Student: The target is a ferric uptake regulator family protein from Lachnospiraceae: MSCKIHPESYDEIIERNWPEGFKKTKQRIDIYKILYSNHEPLSAAEIYSLLNNEHPKEMYAFSTIYRNLIAFEKAGVISKTILSTEENAVYELNNGKHRHYAVCLKCHKKIPLGTCPLHEISHEIEHSIPGFEITGHNLEVYGYCNDCK

The starting binder is a nanobody: QVQLQESGGGLVQAGGSLRLSCAASGRTSDLDFIGWFRKAPGKEREFVAAIVLDPDSIYYADSVKGRFAFSRDNAKNTVYLQMNSLKPEDTAVYYCVAEEKDDREDDDGNALQYWGQGTQVTVSS

Computed backbone of the complex, before any changes:
Amino acid sequence: MSCKIHPESYDEIIERNWPEGFKKTKQRIDIYKILYSNHEPLSAAEIYSLLNNEHPKEMYAFSTIYRNLIAFEKAGVISKTILSTEENAVYELNNGKHRHYAVCLKCHKKIPLGTCPLHEISHEIEHSIPGFEITGHNLEVYGYCNDCK
Amino acid sequence: QVQLQESGGGLVQAGGSLRLSCAASGRTSDLDFIGWFRKAPGKEREFVAAIVLDPDSIYYADSVKGRFAFSRDNAKNTVYLQMNSLKPEDTAVYYCVAEEKDDREDDDGNALQYWGQGTQVTVSS
Repeated sequence: MSCKIHPESYDEIIERNWPEGFKKTKQRIDIYKILYSNHEPLSAAEIYSLLNNEHPKEMYAFSTIYRNLIAFEKAGVISKTILSTEENAVYELNNGKHRHYAVCLKCHKKIPLGTCPLHEISHEIEHSIPGFEITGHNLEVYGYCNDCK
Repeated sequence: QVQLQESGGGLVQAGGSLRLSCAASGRTSDLDFIGWFRKAPGKEREFVAAIVLDPDSIYYADSVKGRFAFSRDNAKNTVYLQMNSLKPEDTAVYYCVAEEKDDREDDDGNALQYWGQGTQVTVSS
């Protein structure tokens, strides 16, 4: 995928990335903007808080947000991740890349790892197991961030 | 119609504990969310903890994770919030909220919400 060389408006980003046949409702557009403007994966509770701070007159119900997250995942708009240190799923926009995180065990900050550190090893696995098709993996690292040492 | 009755609020010193209860009555079979919100003077209403029913996923606000525990007693149609390690900033009116299942796809659709009358929690330093 090529990078854009100029900034896009939210409307341009949504228009380019919105799946065909997926209804554009105000709730869905508002949730999308929250996910797009944040750099970390967010739980449903975090999305609820951010969304209702941004749109206090709407006062979106929690179950309305939760059901739209289910619809987003089914439509391929977002990815759902359950980190082994967390009780709740977190969500982020699906950009075709699986993101991995270092998780601080004290403050629970999620620090993105750049590229997948195991990308090269998946190639080696396919060579060592003839005919095996890799469709996924999971990688998490745990520790303490600089503020919590 | 669903009626929610909170109880268990009160005055407690910092570091103490309280257990809130919310008993639900009426047409409870269509609920898919039951939880707790709080309102402190001069602050926006804040999500605290809830269960989304089917598949029974429990959620917490970051500010209460590890200190508060949500539980449910299906036989009594009651949810509980065990609040431990209380801080002065937890002082608020705590509301029980329930939401009906809603499959509508309109732009302005929200789940129908039922609110209790609230119970005061005061944490002194």

Where do they meet?

Tutor: Numbering sequentially along each chain, the site centers on a target helix carrying F62, S63, T64, Y66 and R67. Binder F33, F47, V52 and Y59 surround target F62, and binder D32 forms a salt bridge with target R67. In the binder's CDR3, E99 and N110 hydrogen-bond around the start of that helix, while the loop's backbone reaches target Q27. Nothing here has been made or measured; both structures and outcomes are computed.

Student: True or false: F33Y/E105W/D107L binds less well than the start, our first baseline.

Tutor: True, it is predicted to bind less well. In the baseline, F33 rests against target F62, the D107 backbone bonds to target Q27, and E105 has no stable partner. The variant cannot be placed reliably, so contacts cannot identify the cause.

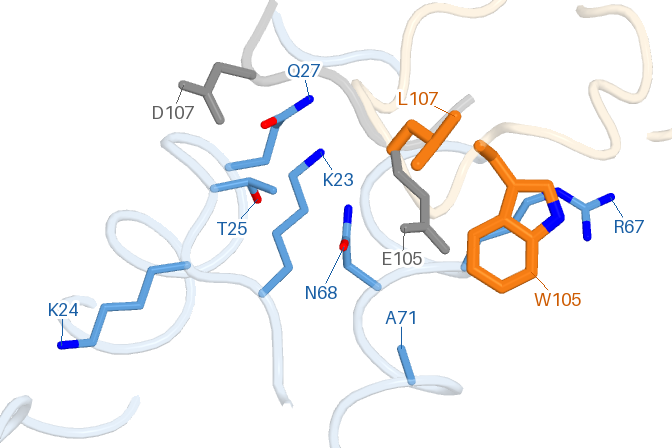
E105W/D107L laid onto the baseline pose near target K23, Q27 and R67, with old side chains gray, new ones orange and target residues blue. Here and below, any dashes link polar atoms that lie close in one sampled model; only those that persist from model to model count as bonds in the text.

Student: Is D32Y/F33V/P55Q a tighter or a looser binder?

Tutor: Tighter, by prediction, and it becomes the baseline. In CDR1, Y32 trades the salt bridge for packing against target S63, Y66 and R67, while the smaller V33 keeps target F62 and adds S63. In CDR2, Q55 only grazes target Y66, as proline does. This variant alone cannot divide the credit.

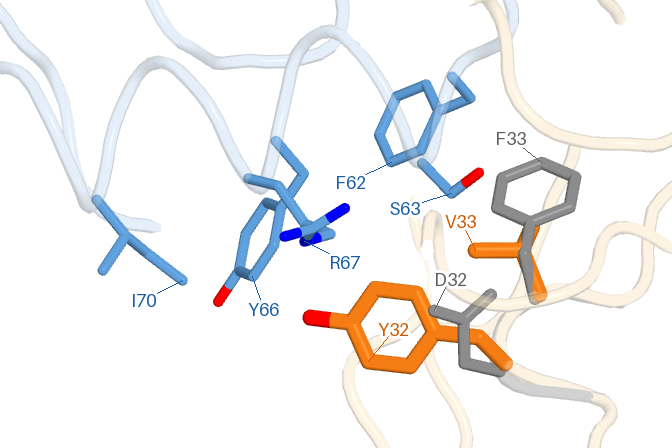
D32Y/F33V beside target F62, S63, Y66 and R67.

Student: Tell me what Q55L/Y59F/N110V does to affinity.

Tutor: It lowers predicted affinity. L55 gains packing on target Y66, but F59, lacking the hydroxyl, loses target A44 and N88. Valine also cannot reproduce N110's hydrogen bonds to target T64 and the backbone of M59 and A61. Those losses plausibly outweigh the gain.

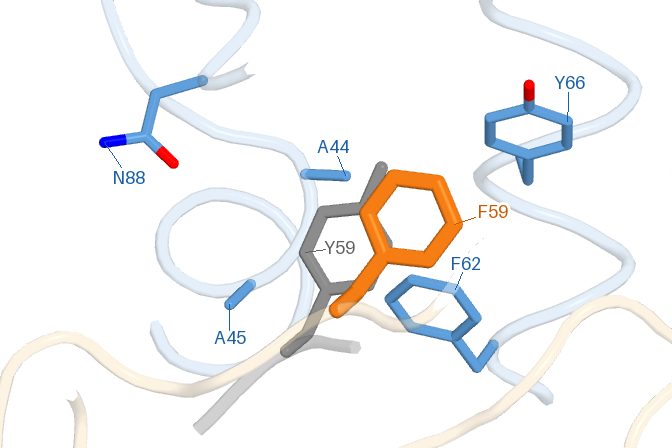
Y59F among target A44, F62, Y66 and N88.

Student: Does Y32D compromise binding?

Tutor: No, it is a predicted improvement, and the new baseline. Aspartate gives up the ring's broad packing but restores the salt bridge to target R67 and hydrogen-bonds to S63. Binder D54 now pairs with that arginine too, so negative charge seems to suit this spot. Since this reverses D32Y, the earlier gain appears to come from F33V, P55Q or both.

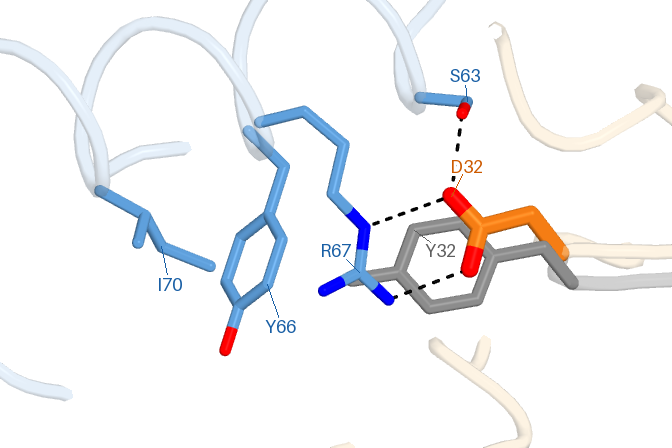
Y32D beside target S63, Y66 and R67.

Student: Evaluate Y59L: better, worse or equivalent?

Tutor: A worse binder, as modelled. Leucine still touches target F62, Y66 and N88, but loses A44 and A45. Being hydrophobic is apparently not enough at this CDR2 position; tyrosine's length probably lets it span the patch.

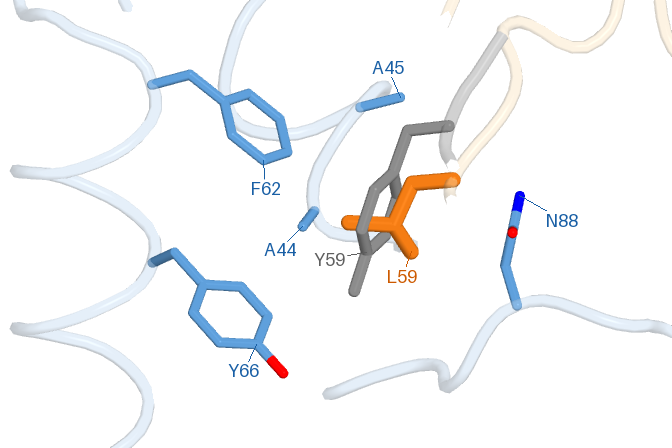
Y59L among target A44, A45, F62, Y66 and N88.

Student: So if I introduce V33F/D54A/D108E, does binding go down?

Tutor: Yes, predicted binding drops sharply. A54 cannot keep the salt bridge to target R67. F33 touches the same residues as valine, but neighboring D32 loses target S63, perhaps through crowding. In CDR3, E108 stays against target T25 and swaps a hydrogen bond to K26 for one to Q27. Any of these could contribute.

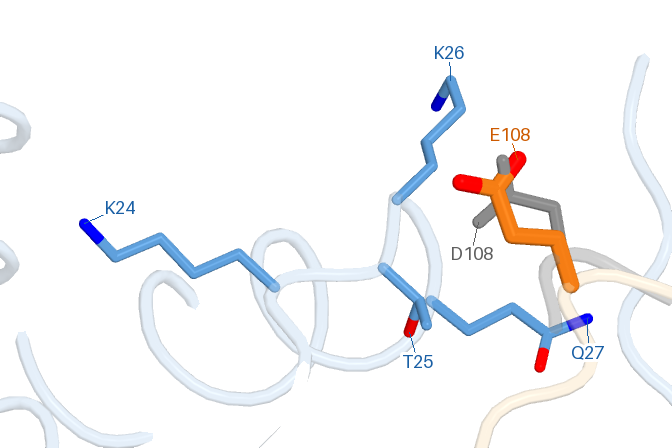
D108E near target K24, T25, K26 and Q27.

Student: True or false: Y59R/D102F/A111P binds less well than the baseline.

Tutor: True, and the predicted loss is large. Of tyrosine's partners, R59 retains only target A45. Proline has no backbone NH, and P111 loses alanine's hydrogen bond to target T64, leaning on A61 instead. F102 reaches target R67, but the binder shifts and its D32 loses both target S63 and R67.

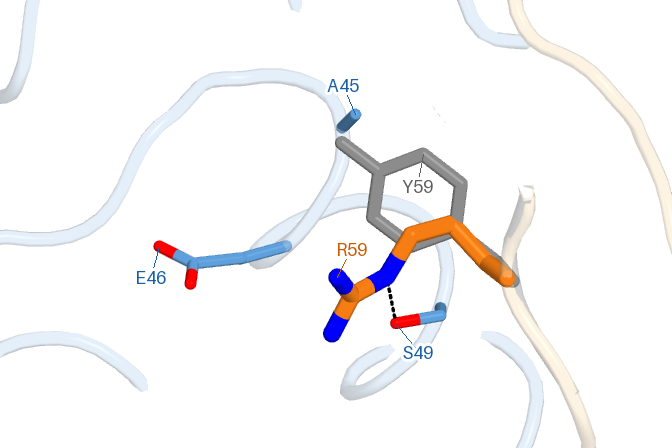
Y59R near target A45, E46 and S49, with the baseline laid onto the variant's pose.

Student: Is V33M/K101Q/A111L tighter or looser?

Tutor: Far looser, by prediction. K101Q removes a positive charge near target R67, which sounds helpful, while the other mutations enlarge small residues that meet target F62, S63 and T64. Crowding is possible, but there is no dependable pose to confirm it.

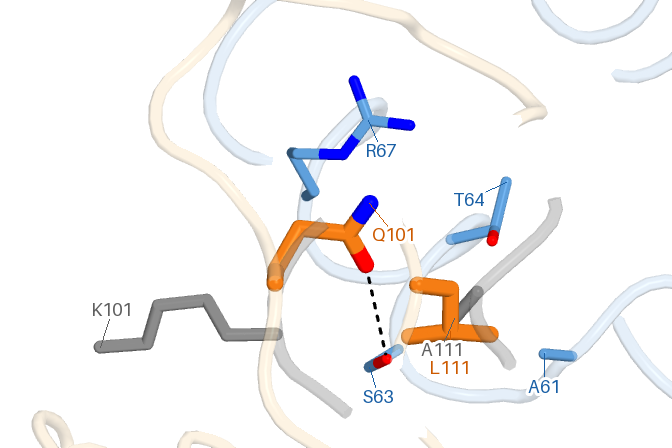
K101Q/A111L near target A61, S63, T64 and R67.

Student: What does S57E do to affinity?

Tutor: It leaves computed affinity about the same. Serine has no lasting contact here in CDR2, whereas glutamate hydrogen-bonds to target Y66. That bond may only repay the cost of taking a carboxylate away from water. The baseline keeps serine.

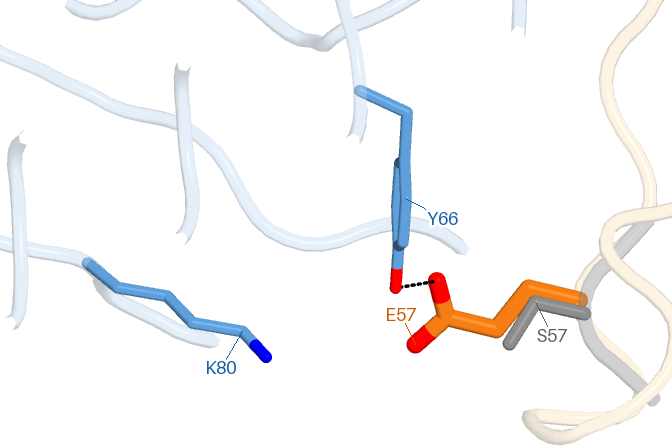
S57E near target Y66 and K80.

Student: Does Y59D/E99L/N110S compromise binding?

Tutor: Yes, severely, according to the prediction. It removes the ring lying against target F62 and Y66, replaces the carboxylate bonded to the backbone of target F62 and S63, and shortens the side chain bonded to target M59, A61 and T64. No reliable pose emerges, and the three effects cannot be separated.

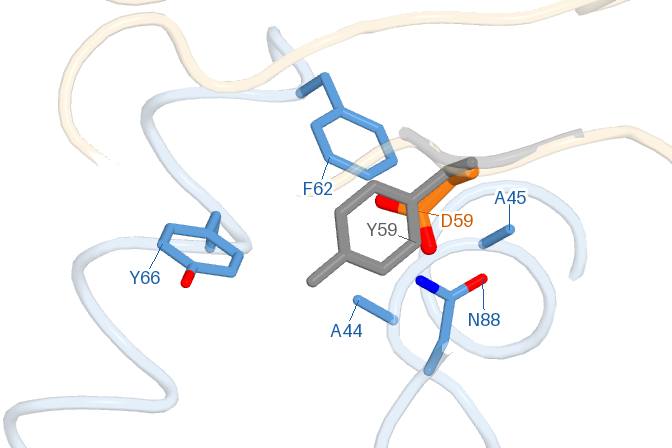
Y59D laid onto the baseline pose among target A44, A45, F62, Y66 and N88.

Student: Is V33P/E99F/K101R better, worse or equivalent?

Tutor: Much worse in predicted binding. Phenylalanine cannot make E99's hydrogen bonds to the target backbone, proline may distort CDR1 beside target F62, and R101 keeps a positive charge where lysine sits near target R67. The variant's placement is uncertain, so these are only chemical inferences.

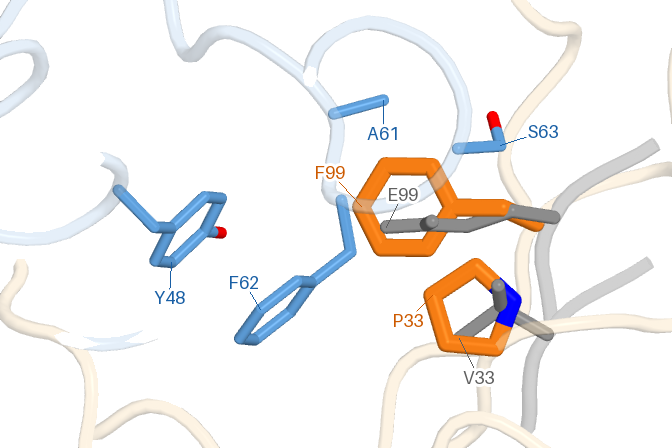
V33P/E99F near target Y48, A61, F62 and S63.

Student: If I introduce D32N/E100R/D102S, does binding go down?

Tutor: Yes, it is expected to fall steeply. Neutral N32 bonds to target Y66 in place of S63 and R67, while R100 and S102 lose what are only faint contacts in the baseline. Removing three acids and adding an arginine probably makes this surface a poor match for target R67.

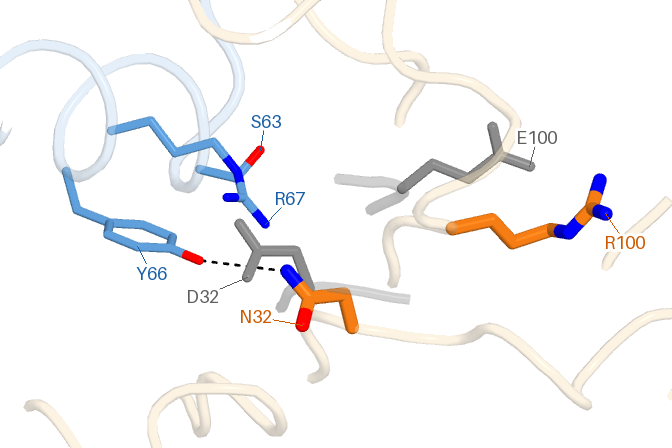
D32N/E100R near target S63, Y66 and R67.

Student: True or false: S57E/I58G/R104S binds less well than the baseline.

Tutor: False; it is predicted to bind better, and all three mutations carry forward. E57 now hydrogen-bonds to target N88, G58 keeps its backbone bond to that residue, and binder A50 gains contact with target F62. Position 104 has no stable contact before or after. Since S57E alone changes little, the gain probably needs at least one of its companions.

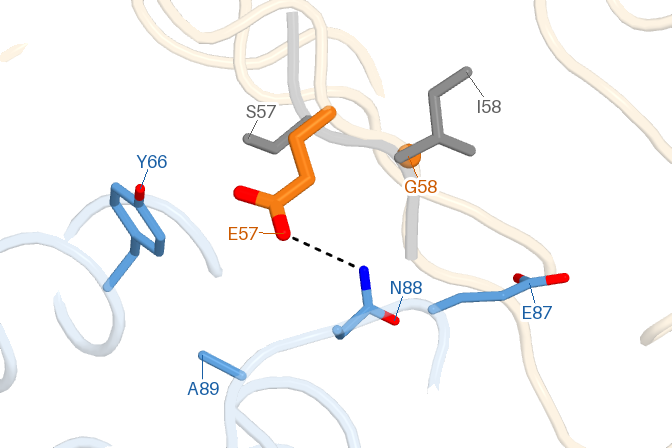
S57E/I58G beside target Y66, E87 and N88.

Student: Is E57D/Y59L tighter or looser?

Tutor: Much looser, as modelled. The shorter D57 loses target N88, and L59 keeps only target F62 from tyrosine's patch. The G58 backbone lets go of target N88 as well. Y59L is already unfavorable alone in an earlier baseline, and shortening the acid may compound that.

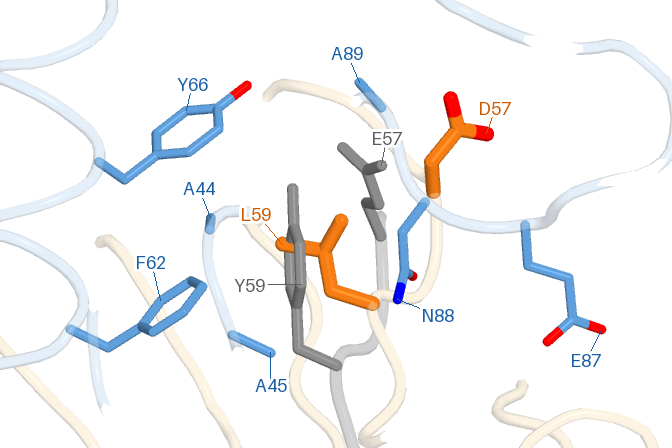
E57D/Y59L among target A44, A45, F62, Y66 and N88.

Student: Tell me what G58H/D108G does to affinity.

Tutor: It raises predicted affinity, giving a new baseline. H58 preserves the backbone bond to target N88, while binder E57 switches to target Y66. D108 has no stable contact by this stage, whereas G108 bonds to target Q27 through its backbone. Glycine's flexibility may help CDR3 settle, though neither mutation is isolated.

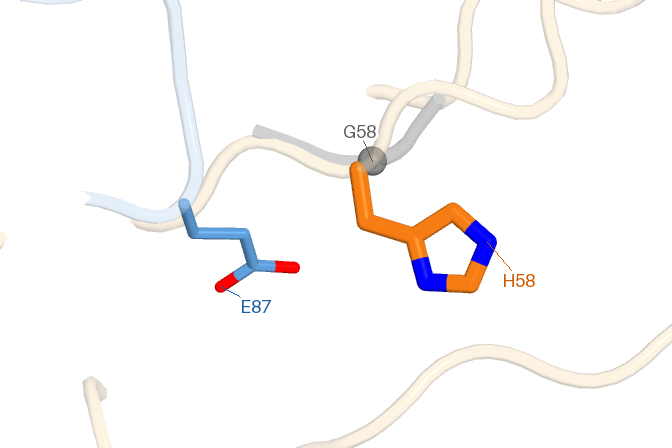
G58H beside target E87.

Student: Which design is best overall?

Tutor: This one, which differs from the start by F33V/P55Q/S57E/I58H/R104S/D108G. It is predicted to bind far better, with a confidently modelled interface: QVQLQESGGGLVQAGGSLRLSCAASGRTSDLDVIGWFRKAPGKEREFVAAIVLDQDEHYYADSVKGRFAFSRDNAKNTVYLQMNSLKPEDTAVYYCVAEEKDDSEDDGGNALQYWGQGTQVTVSS

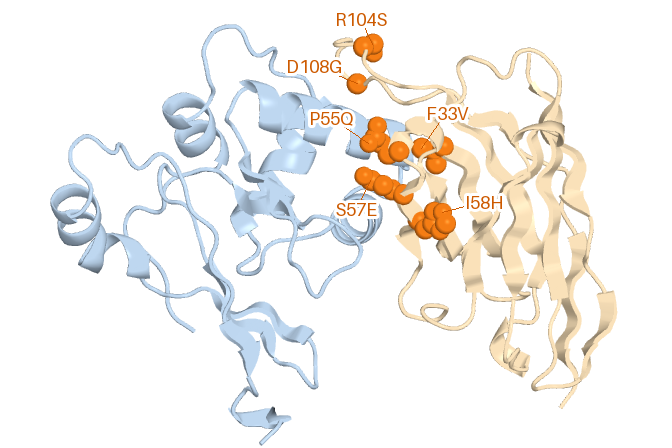
The final complex, with the target pale blue, the binder pale orange and side chains that differ from the start as orange spheres.

Student: So what does this target want from a binder?

Tutor: The predictions favor a hydrophobic cradle around target F62, formed by binder V33, F47, A50, V52 and Y59, alongside acids at binder positions 32 and 54 facing target R67. The clearest evidence, from single mutations, supports aspartate at 32 and tyrosine at 59.

Combined mutations suggest keeping the polar side chains of binder E99 and N110, which bond to the target backbone, and a small alanine at 111. Binder positions 58 and 108 engage target N88 and Q27 through their backbones, and 58 accepts very different side chains.

The predictions argue against replacing binder Y59, stripping acids from around target R67, or exchanging CDR3's hydrogen-bonding side chains for hydrophobic ones. More tentatively, they also disfavor bulk or proline at binder positions 33 and 111.